Side-chain changes in a minibinder against a TIGR00725 family protein

The target was a bacterial protein of the TIGR00725 family. Its binding site combined a helical surface, bearing aromatic and aliphatic side chains, with a neighbouring loop.

Target sequence: MDTGTVPLSRTIVGIMGSHRDDAPCLDEAALLGEAVARRGHVLLTGGGTGVMRAASEGAARAGGLVIGILPDSRGNSRPGYPNEFVHIPVYTGMGYARNAINAKTPHVIIALSGSWGTLSEIALALNEGMPVISLDAPFVEPSPGAPLYNASSVEEVLELLDRFLPPANSESA

Starting sequence of the 75-residue binder: SAQLERQLSYLRQLMKMYADWKAEAEKKVESGEITQAEFEDGVEERQFALSQVSSDYANANGLTLAEFMDLVLAG

Predicted complex (target, then binder):
Amino acid sequence: MDTGTVPLSRTIVGIMGSHRDDAPCLDEAALLGEAVARRGHVLLTGGGTGVMRAASEGAARAGGLVIGILPDSRGNSRPGYPNEFVHIPVYTGMGYARNAINAKTPHVIIALSGSWGTLSEIALALNEGMPVISLDAPFVEPSPGAPLYNASSVEEVLELLDRFLPPANSESA
Amino acid sequence: SAQLERQLSYLRQLMKMYADWKAEAEKKVESGEITQAEFEDGVEERQFALSQVSSDYANANGLTLAEFMDLVLAG
Repeated sequence: MDTGTVPLSRTIVGIMGSHRDDAPCLDEAALLGEAVARRGHVLLTGGGTGVMRAASEGAARAGGLVIGILPDSRGNSRPGYPNEFVHIPVYTGMGYARNAINAKTPHVIIALSGSWGTLSEIALALNEGMPVISLDAPFVEPSPGAPLYNASSVEEVLELLDRFLPPANSESA
Repeated sequence: SAQLERQLSYLRQLMKMYADWKAEAEKKVESGEITQAEFEDGVEERQFALSQVSSDYANANGLTLAEFMDLVLAG
């Protein structure tokens, strides 16, 4: 890898959404996870079930690196945390407080349908000036100038993502 | 400031969504659709989220949490 023209750190895309296995947008989550990985970005999720697992599976099957930020301690993790597609599990023991890490670590967040954890992550990320791309996510009324972008399809999400984070490409500028 | 106005608007929206959720969840406990324990966990999750966002926004404006919440509740 030519480090003279490529940053040493990897770009991180967060995919946030419901832990429920019957959540909407599971197919979209998997497609988006795959697309994040194929662009050379690292995927970050909450490391659990539902949207998190679907996105992790998509990224892992595409050869990408998957980070999971888990609410529990290593010795006391709830079922499905981490899901089997997480390469780097980060055990926080912070419970609901771990959502701030999910909100502040990525360079861009893609928010799908989700719980209150997802809403709080959106609110925290917007305060950082971080772009948030919403596809069928829980309602938060945008304010003028906020970097919240509503998308209606996977294709539109990826167009927005590429605007903020050009695909990683170590051989050319 | 425009940032402060956005933050107050977002937090008020979240507070309303919590109140609406709580009212509906109380009915679900009464009907047996959810247990009291499930309700209490849902309250804990949402109260923690509100506290976390409130603290983050207060800090961003150089305010104590109490000062920031006075602004939120005044509107």

The target's helices presented Tyr96, Trp116 and a largely nonpolar stretch from Leu119 to Asn127, while its loop ran from Phe139 to Pro144. Binder helix 1 reached from that loop to target Trp116, and helix 2 lay across the helical surface. All structures and binding effects described here were computed rather than measured. Each variant was made from the best design so far, the incumbent, and compared with it.

Tyr10Phe with Glu45Ser left the modelled interaction about the same. On helix 1, binder Tyr10 had rested against target Leu126, Val140 and Ser143; without its hydroxyl, the ring met Ile122, Ala123 and Val140. On helix 2, the short Ser45 kept target Tyr96 but no longer reached Trp116. Neither substitution was kept.

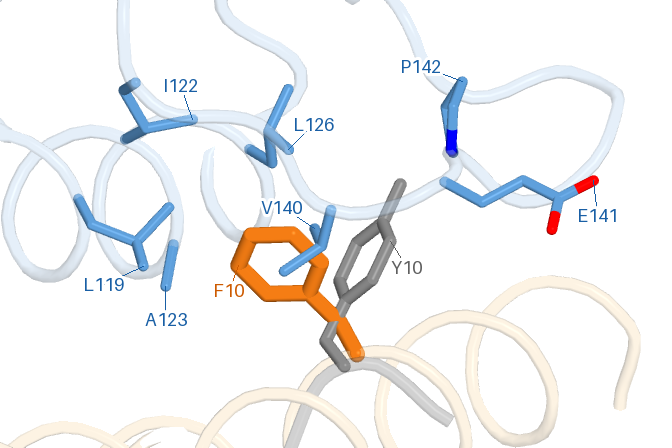
Tyr10Phe, with the old side chain gray, the new one orange, and target residues including Ile122, Leu126 and Val140 blue. These views use one predicted model apiece and draw its polar contacts as dashes; some don't hold up in repeat predictions, and the text doesn't count them.

Gln13Phe and Asp41His together made no appreciable difference to predicted binding. Binder position 13 traded a hydrogen bond to the backbone of target Glu141 for nonpolar contact with Val140, perhaps an even exchange. The histidine, like the aspartate before it, hydrogen-bonded to target Tyr96.

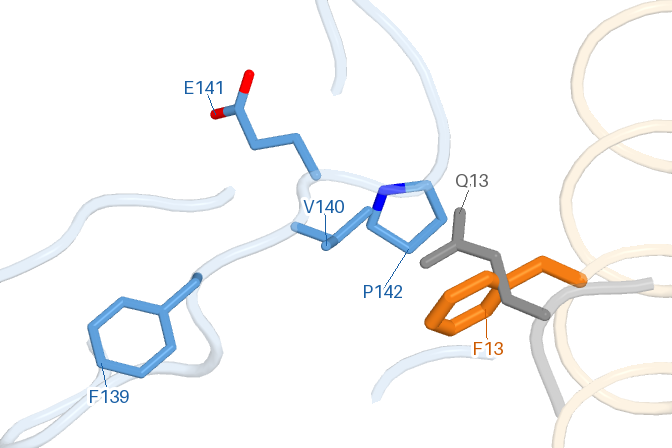
Gln13Phe beside target Phe139, Val140, Glu141 and Pro142.

With Arg46Asn and Phe48Tyr, the modelled interaction held steady. Binder Asn46 stayed against target Trp116 and added a hydrogen bond to it, while Tyr48 covered target Tyr96 and Ala97 as phenylalanine had. Elsewhere, binder Trp21 gained contact with Trp116 and binder Leu50 lost it, with no net benefit.

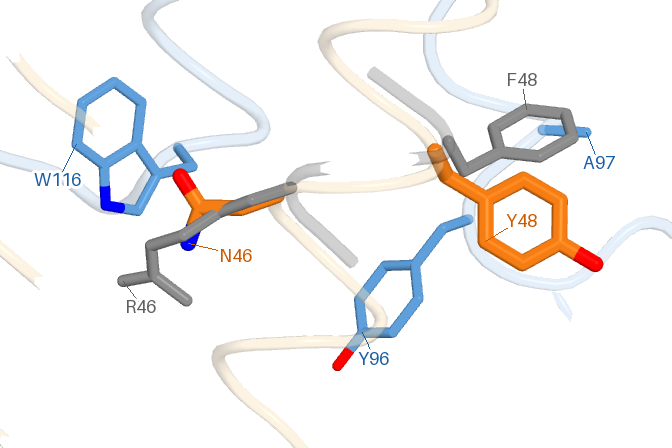
Phe48Tyr and Arg46Asn with target Tyr96, Ala97 and Trp116.

Gln52Ser alone left predicted binding essentially unchanged. On helix 2, the glutamine had hydrogen-bonded to the backbone of target Ala97 and leaned on Leu124, whereas serine only grazed Leu124. The glutamine's contacts therefore seemed dispensable.

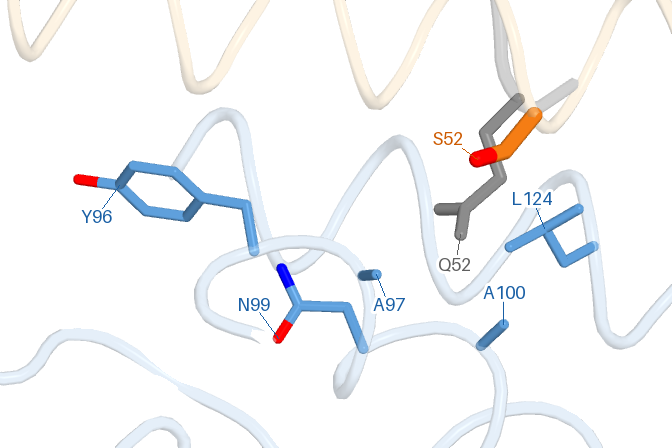
Gln52Ser near target Tyr96, Ala97 and Leu124.

Asp41Val with Glu45Gln neither strengthened nor weakened the modelled interaction. Valine, lacking a polar side chain, gave up the hydrogen bond to target Tyr96, and binder Gln45 touched Tyr96 but not Trp116. These losses were tolerated, and the starting design remained the incumbent.

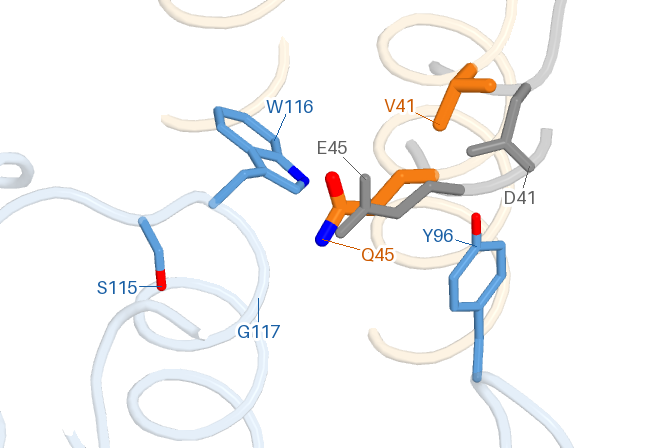
Glu45Gln and Asp41Val with target Tyr96, Trp116 and Gly117.

Phe48Leu combined with Gln52Ser made the modelled interaction much stronger, and this variant became the incumbent. Both smaller side chains let go of target Ala97; the leucine still lay against Tyr96, and the serine brushed it. On helix 1, binder Tyr10 gained contact with target Phe139 and a hydrogen bond to Ser143, and binder Leu14 reached target Val140, although binder Asp41 lost its bond to Tyr96. Less bulk on helix 2 may have let helix 1 settle against the loop. Since Gln52Ser alone had been neutral, the gain apparently needed Phe48Leu, either by itself or in partnership with the serine.

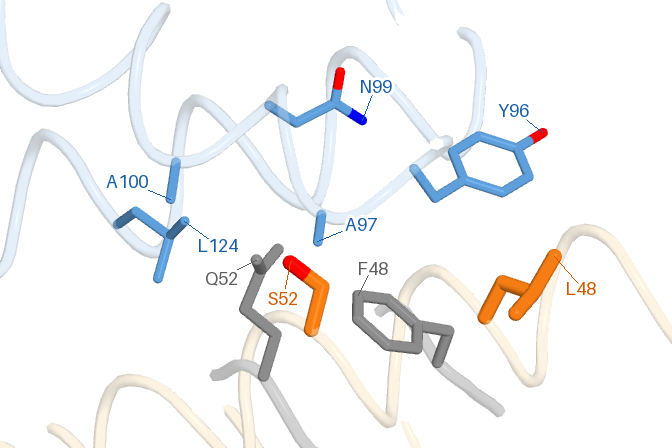
Gln52Ser and Phe48Leu among target Tyr96, Ala97, Ala100 and Leu124.

Asp56Ala strengthened the modelled interaction and was carried forward. The aspartate, on helix 2, had formed a salt bridge with target Lys104, but it also sat against nonpolar Leu124 and near negatively charged Glu128. Alanine met target Ala123 and Asn127 instead. The binder shifted, bringing its Gln3 onto target Ser143 and Pro144 and its Arg6 onto target Glu141. Removing an awkwardly placed charge plausibly outweighed losing the salt bridge, though the new loop contacts may also have helped.

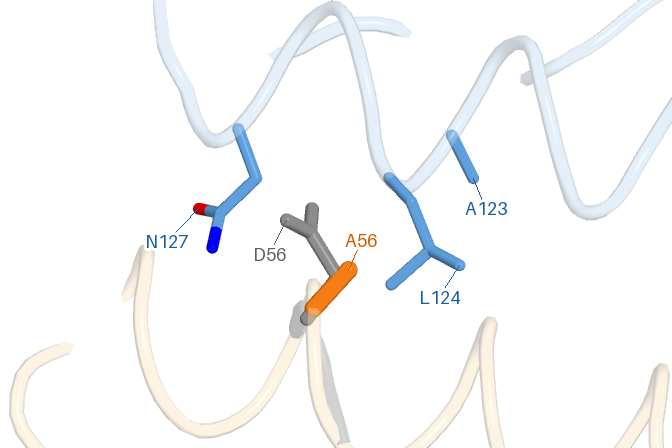
Asp56Ala with target Ala123, Leu124 and Asn127, the old binder laid onto the new pose.

The modelled interaction became much weaker with Glu45Asp and Arg46Tyr, so both were discarded. The shorter binder Asp45 kept target Trp116 but lost Tyr96, while the tyrosine lay against Trp116 as arginine had. The binder moved again, undoing the loop contacts that its Gln3 and Arg6 had just gained. That movement may explain the loss, but neither substitution could be blamed separately.

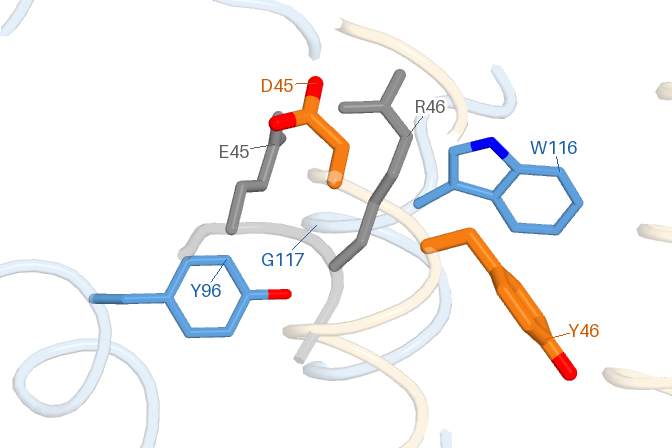
Glu45Asp and Arg46Tyr beside target Tyr96, Trp116 and Gly117.

Asp41Trp greatly weakened the modelled interaction and was not kept. Binder Asp41 was by now hydrogen-bonded to target Tyr96 again and nestled against it, whereas tryptophan made only glancing contact. Earlier variants had lost that bond without harm, so either it mattered more in the shifted pose or the bulky indole suited this spot poorly.

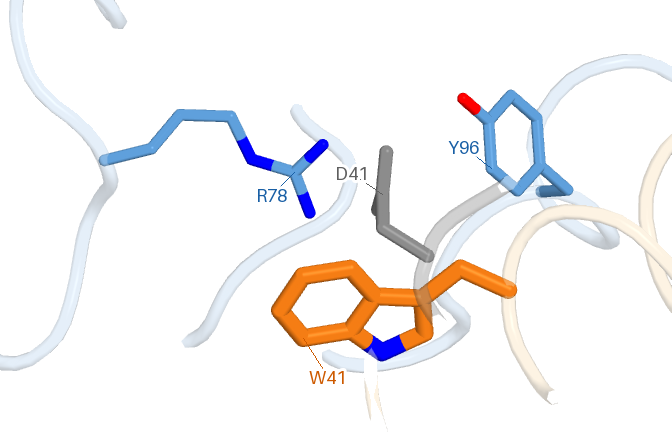
Asp41Trp with target Arg78 and Tyr96.

Tyr10His gave a stronger modelled interaction and a new incumbent. The tyrosine had hydrogen-bonded to the backbone of target Phe139 and touched Phe139, Val140 and Glu141; histidine touched only Phe139. However, binder Gln7 and Glu45 gained hydrogen bonds to the target backbone at Glu141 and Gly117, respectively. The smaller ring may have helped by letting other side chains approach their partners.

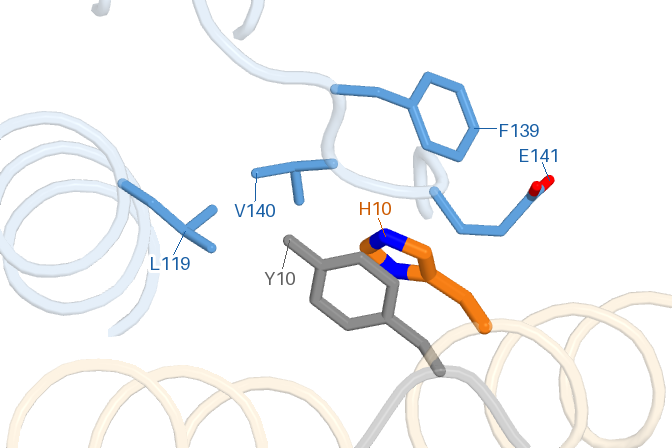
Tyr10His near target Leu119, Phe139, Val140 and Glu141.

Leu48Phe with Ala56Leu made the modelled interaction stronger, and both passed into the incumbent. Binder Leu48 had contacted target Tyr96, Asn99 and Ser120; the restored phenylalanine spanned Tyr96, Ala97, Ser120 and Leu124. Binder Leu56 reached target Ala123 and Leu126 as well as Asn127, by then the alanine's only partner. Fuller coverage of this largely nonpolar surface was a likely reason, although the two contributions were not separated. A residue removed in one improvement had thus returned in another, with different neighbours.

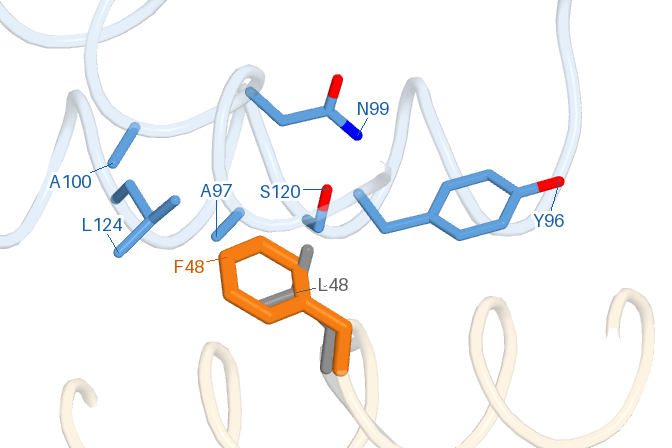
Leu48Phe with target Tyr96, Ala97, Ser120 and Leu124.

Gln3Lys had no clear effect on predicted binding and was set aside. Near the start of helix 1, lysine lay along target Ser143 and Pro144 just as glutamine had, and its charge found no evident partner.

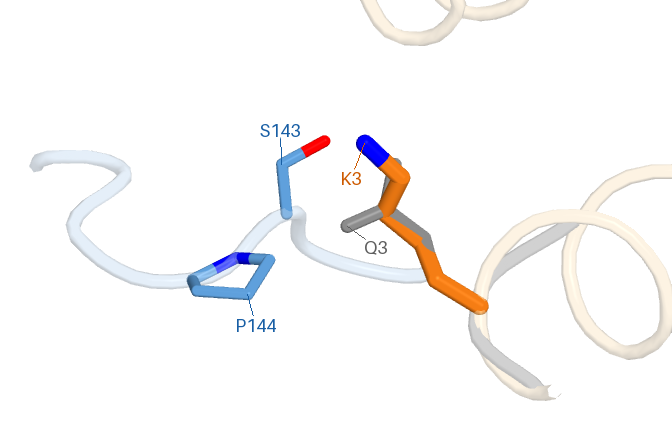
Gln3Lys beside target Ser143 and Pro144.

After Ala60Gln, the modelled interaction was much as before, and the incumbent stood. The alanine, on helix 2, had scarcely reached target Ser143, while glutamine rested on it and formed a hydrogen bond. Binder Gln7 lost its own bond to that serine, so one bond seemed simply to replace another.

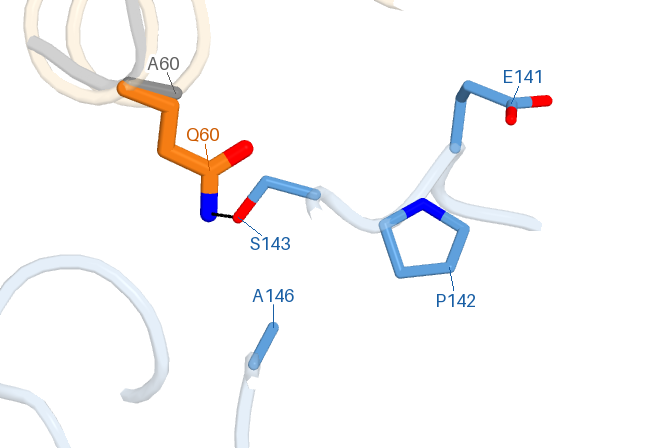
Ala60Gln near target Glu141, Pro142, Ser143 and Ala146.

Gln3Asn with Tyr18Met also left the modelled interaction level, and neither was adopted. Binder Asn3 exchanged contact with target Ser143 and Pro144 for a hydrogen bond to the backbone of Pro142. Binder position 18 only skimmed target Trp116 with either side chain, which suggested that little was at stake there.

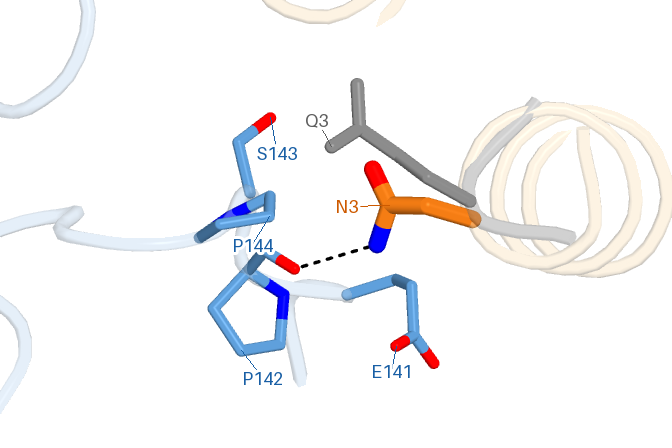
Gln3Asn with target Glu141, Pro142, Ser143 and Pro144.

Asp41Leu and Val53Trp together made the modelled interaction far weaker and were rejected. The leucine lost the hydrogen bond to target Tyr96 and found no lasting contact. Binder Val53 had touched only target Leu119; tryptophan bonded to that residue's backbone and also reached Ile122, Ala123 and Phe139. Meanwhile, binder Arg6 lost its salt bridge to target Glu141 as the loop contacts rearranged. The large ring may have disturbed helix 1 despite its added contacts, but its effect could not be separated from that of Asp41Leu.

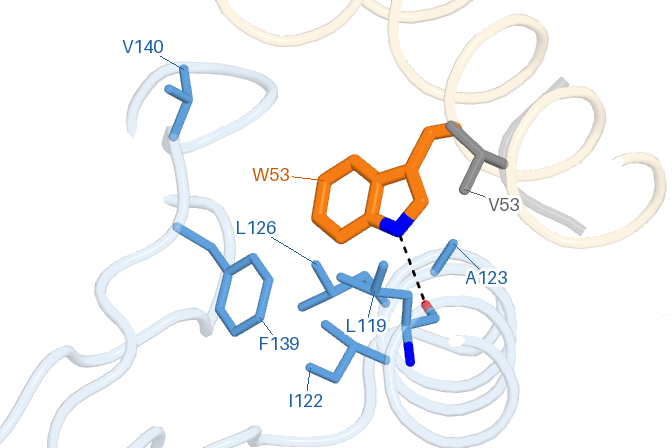
Val53Trp among target Leu119, Ile122, Ala123 and Phe139.

The best design overall was the incumbent produced by Leu48Phe and Ala56Leu. Its net substitutions were Tyr10His, Gln52Ser and Asp56Leu, its interface was confidently predicted, and its modelled interaction was much stronger than that of the starting design.

Final sequence: SAQLERQLSHLRQLMKMYADWKAEAEKKVESGEITQAEFEDGVEERQFALSSVSSLYANANGLTLAEFMDLVLAG

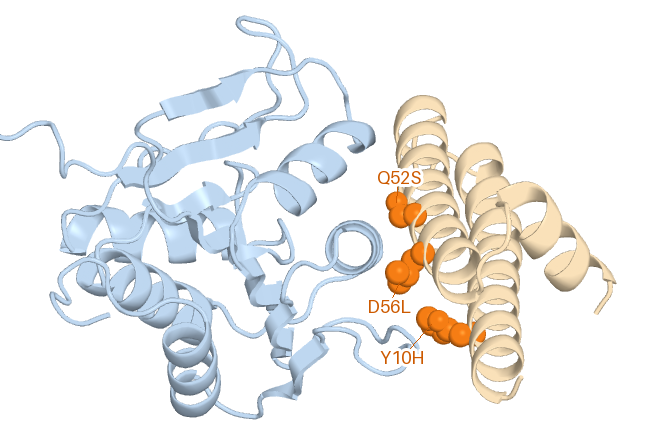
The final complex, with the target pale blue, the binder pale orange, and the side chains that differ from the start as orange spheres.

The predictions favored a binder whose helix 2 covered the target's helices with mostly uncharged side chains of fitting size. At binder position 56, that meant alanine or leucine rather than aspartate. It also meant a small serine at 52 beside a hydrophobic residue at 48, first leucine and then phenylalanine once paired with Leu56. Binder Val53 met target Leu119, and binder Leu14, Met17, Arg46, Ala49 and Leu50 gathered around target Trp116. Binder Glu45 spanned target Trp116 and Tyr96, to which the compact, polar Asp41 was hydrogen-bonded.

At the loop, the predictions favored histidine over tyrosine at binder position 10, against target Phe139, with binder Arg6, Gln7 and Tyr57 making polar contacts to target Glu141. Binder positions 3, 18 and 60 accepted the substitutions tried without benefit. The changes to avoid were tryptophan at 41 and the pairs Glu45Asp with Arg46Tyr and Asp41Leu with Val53Trp, each of which cost contacts both at target Tyr96 and along the loop.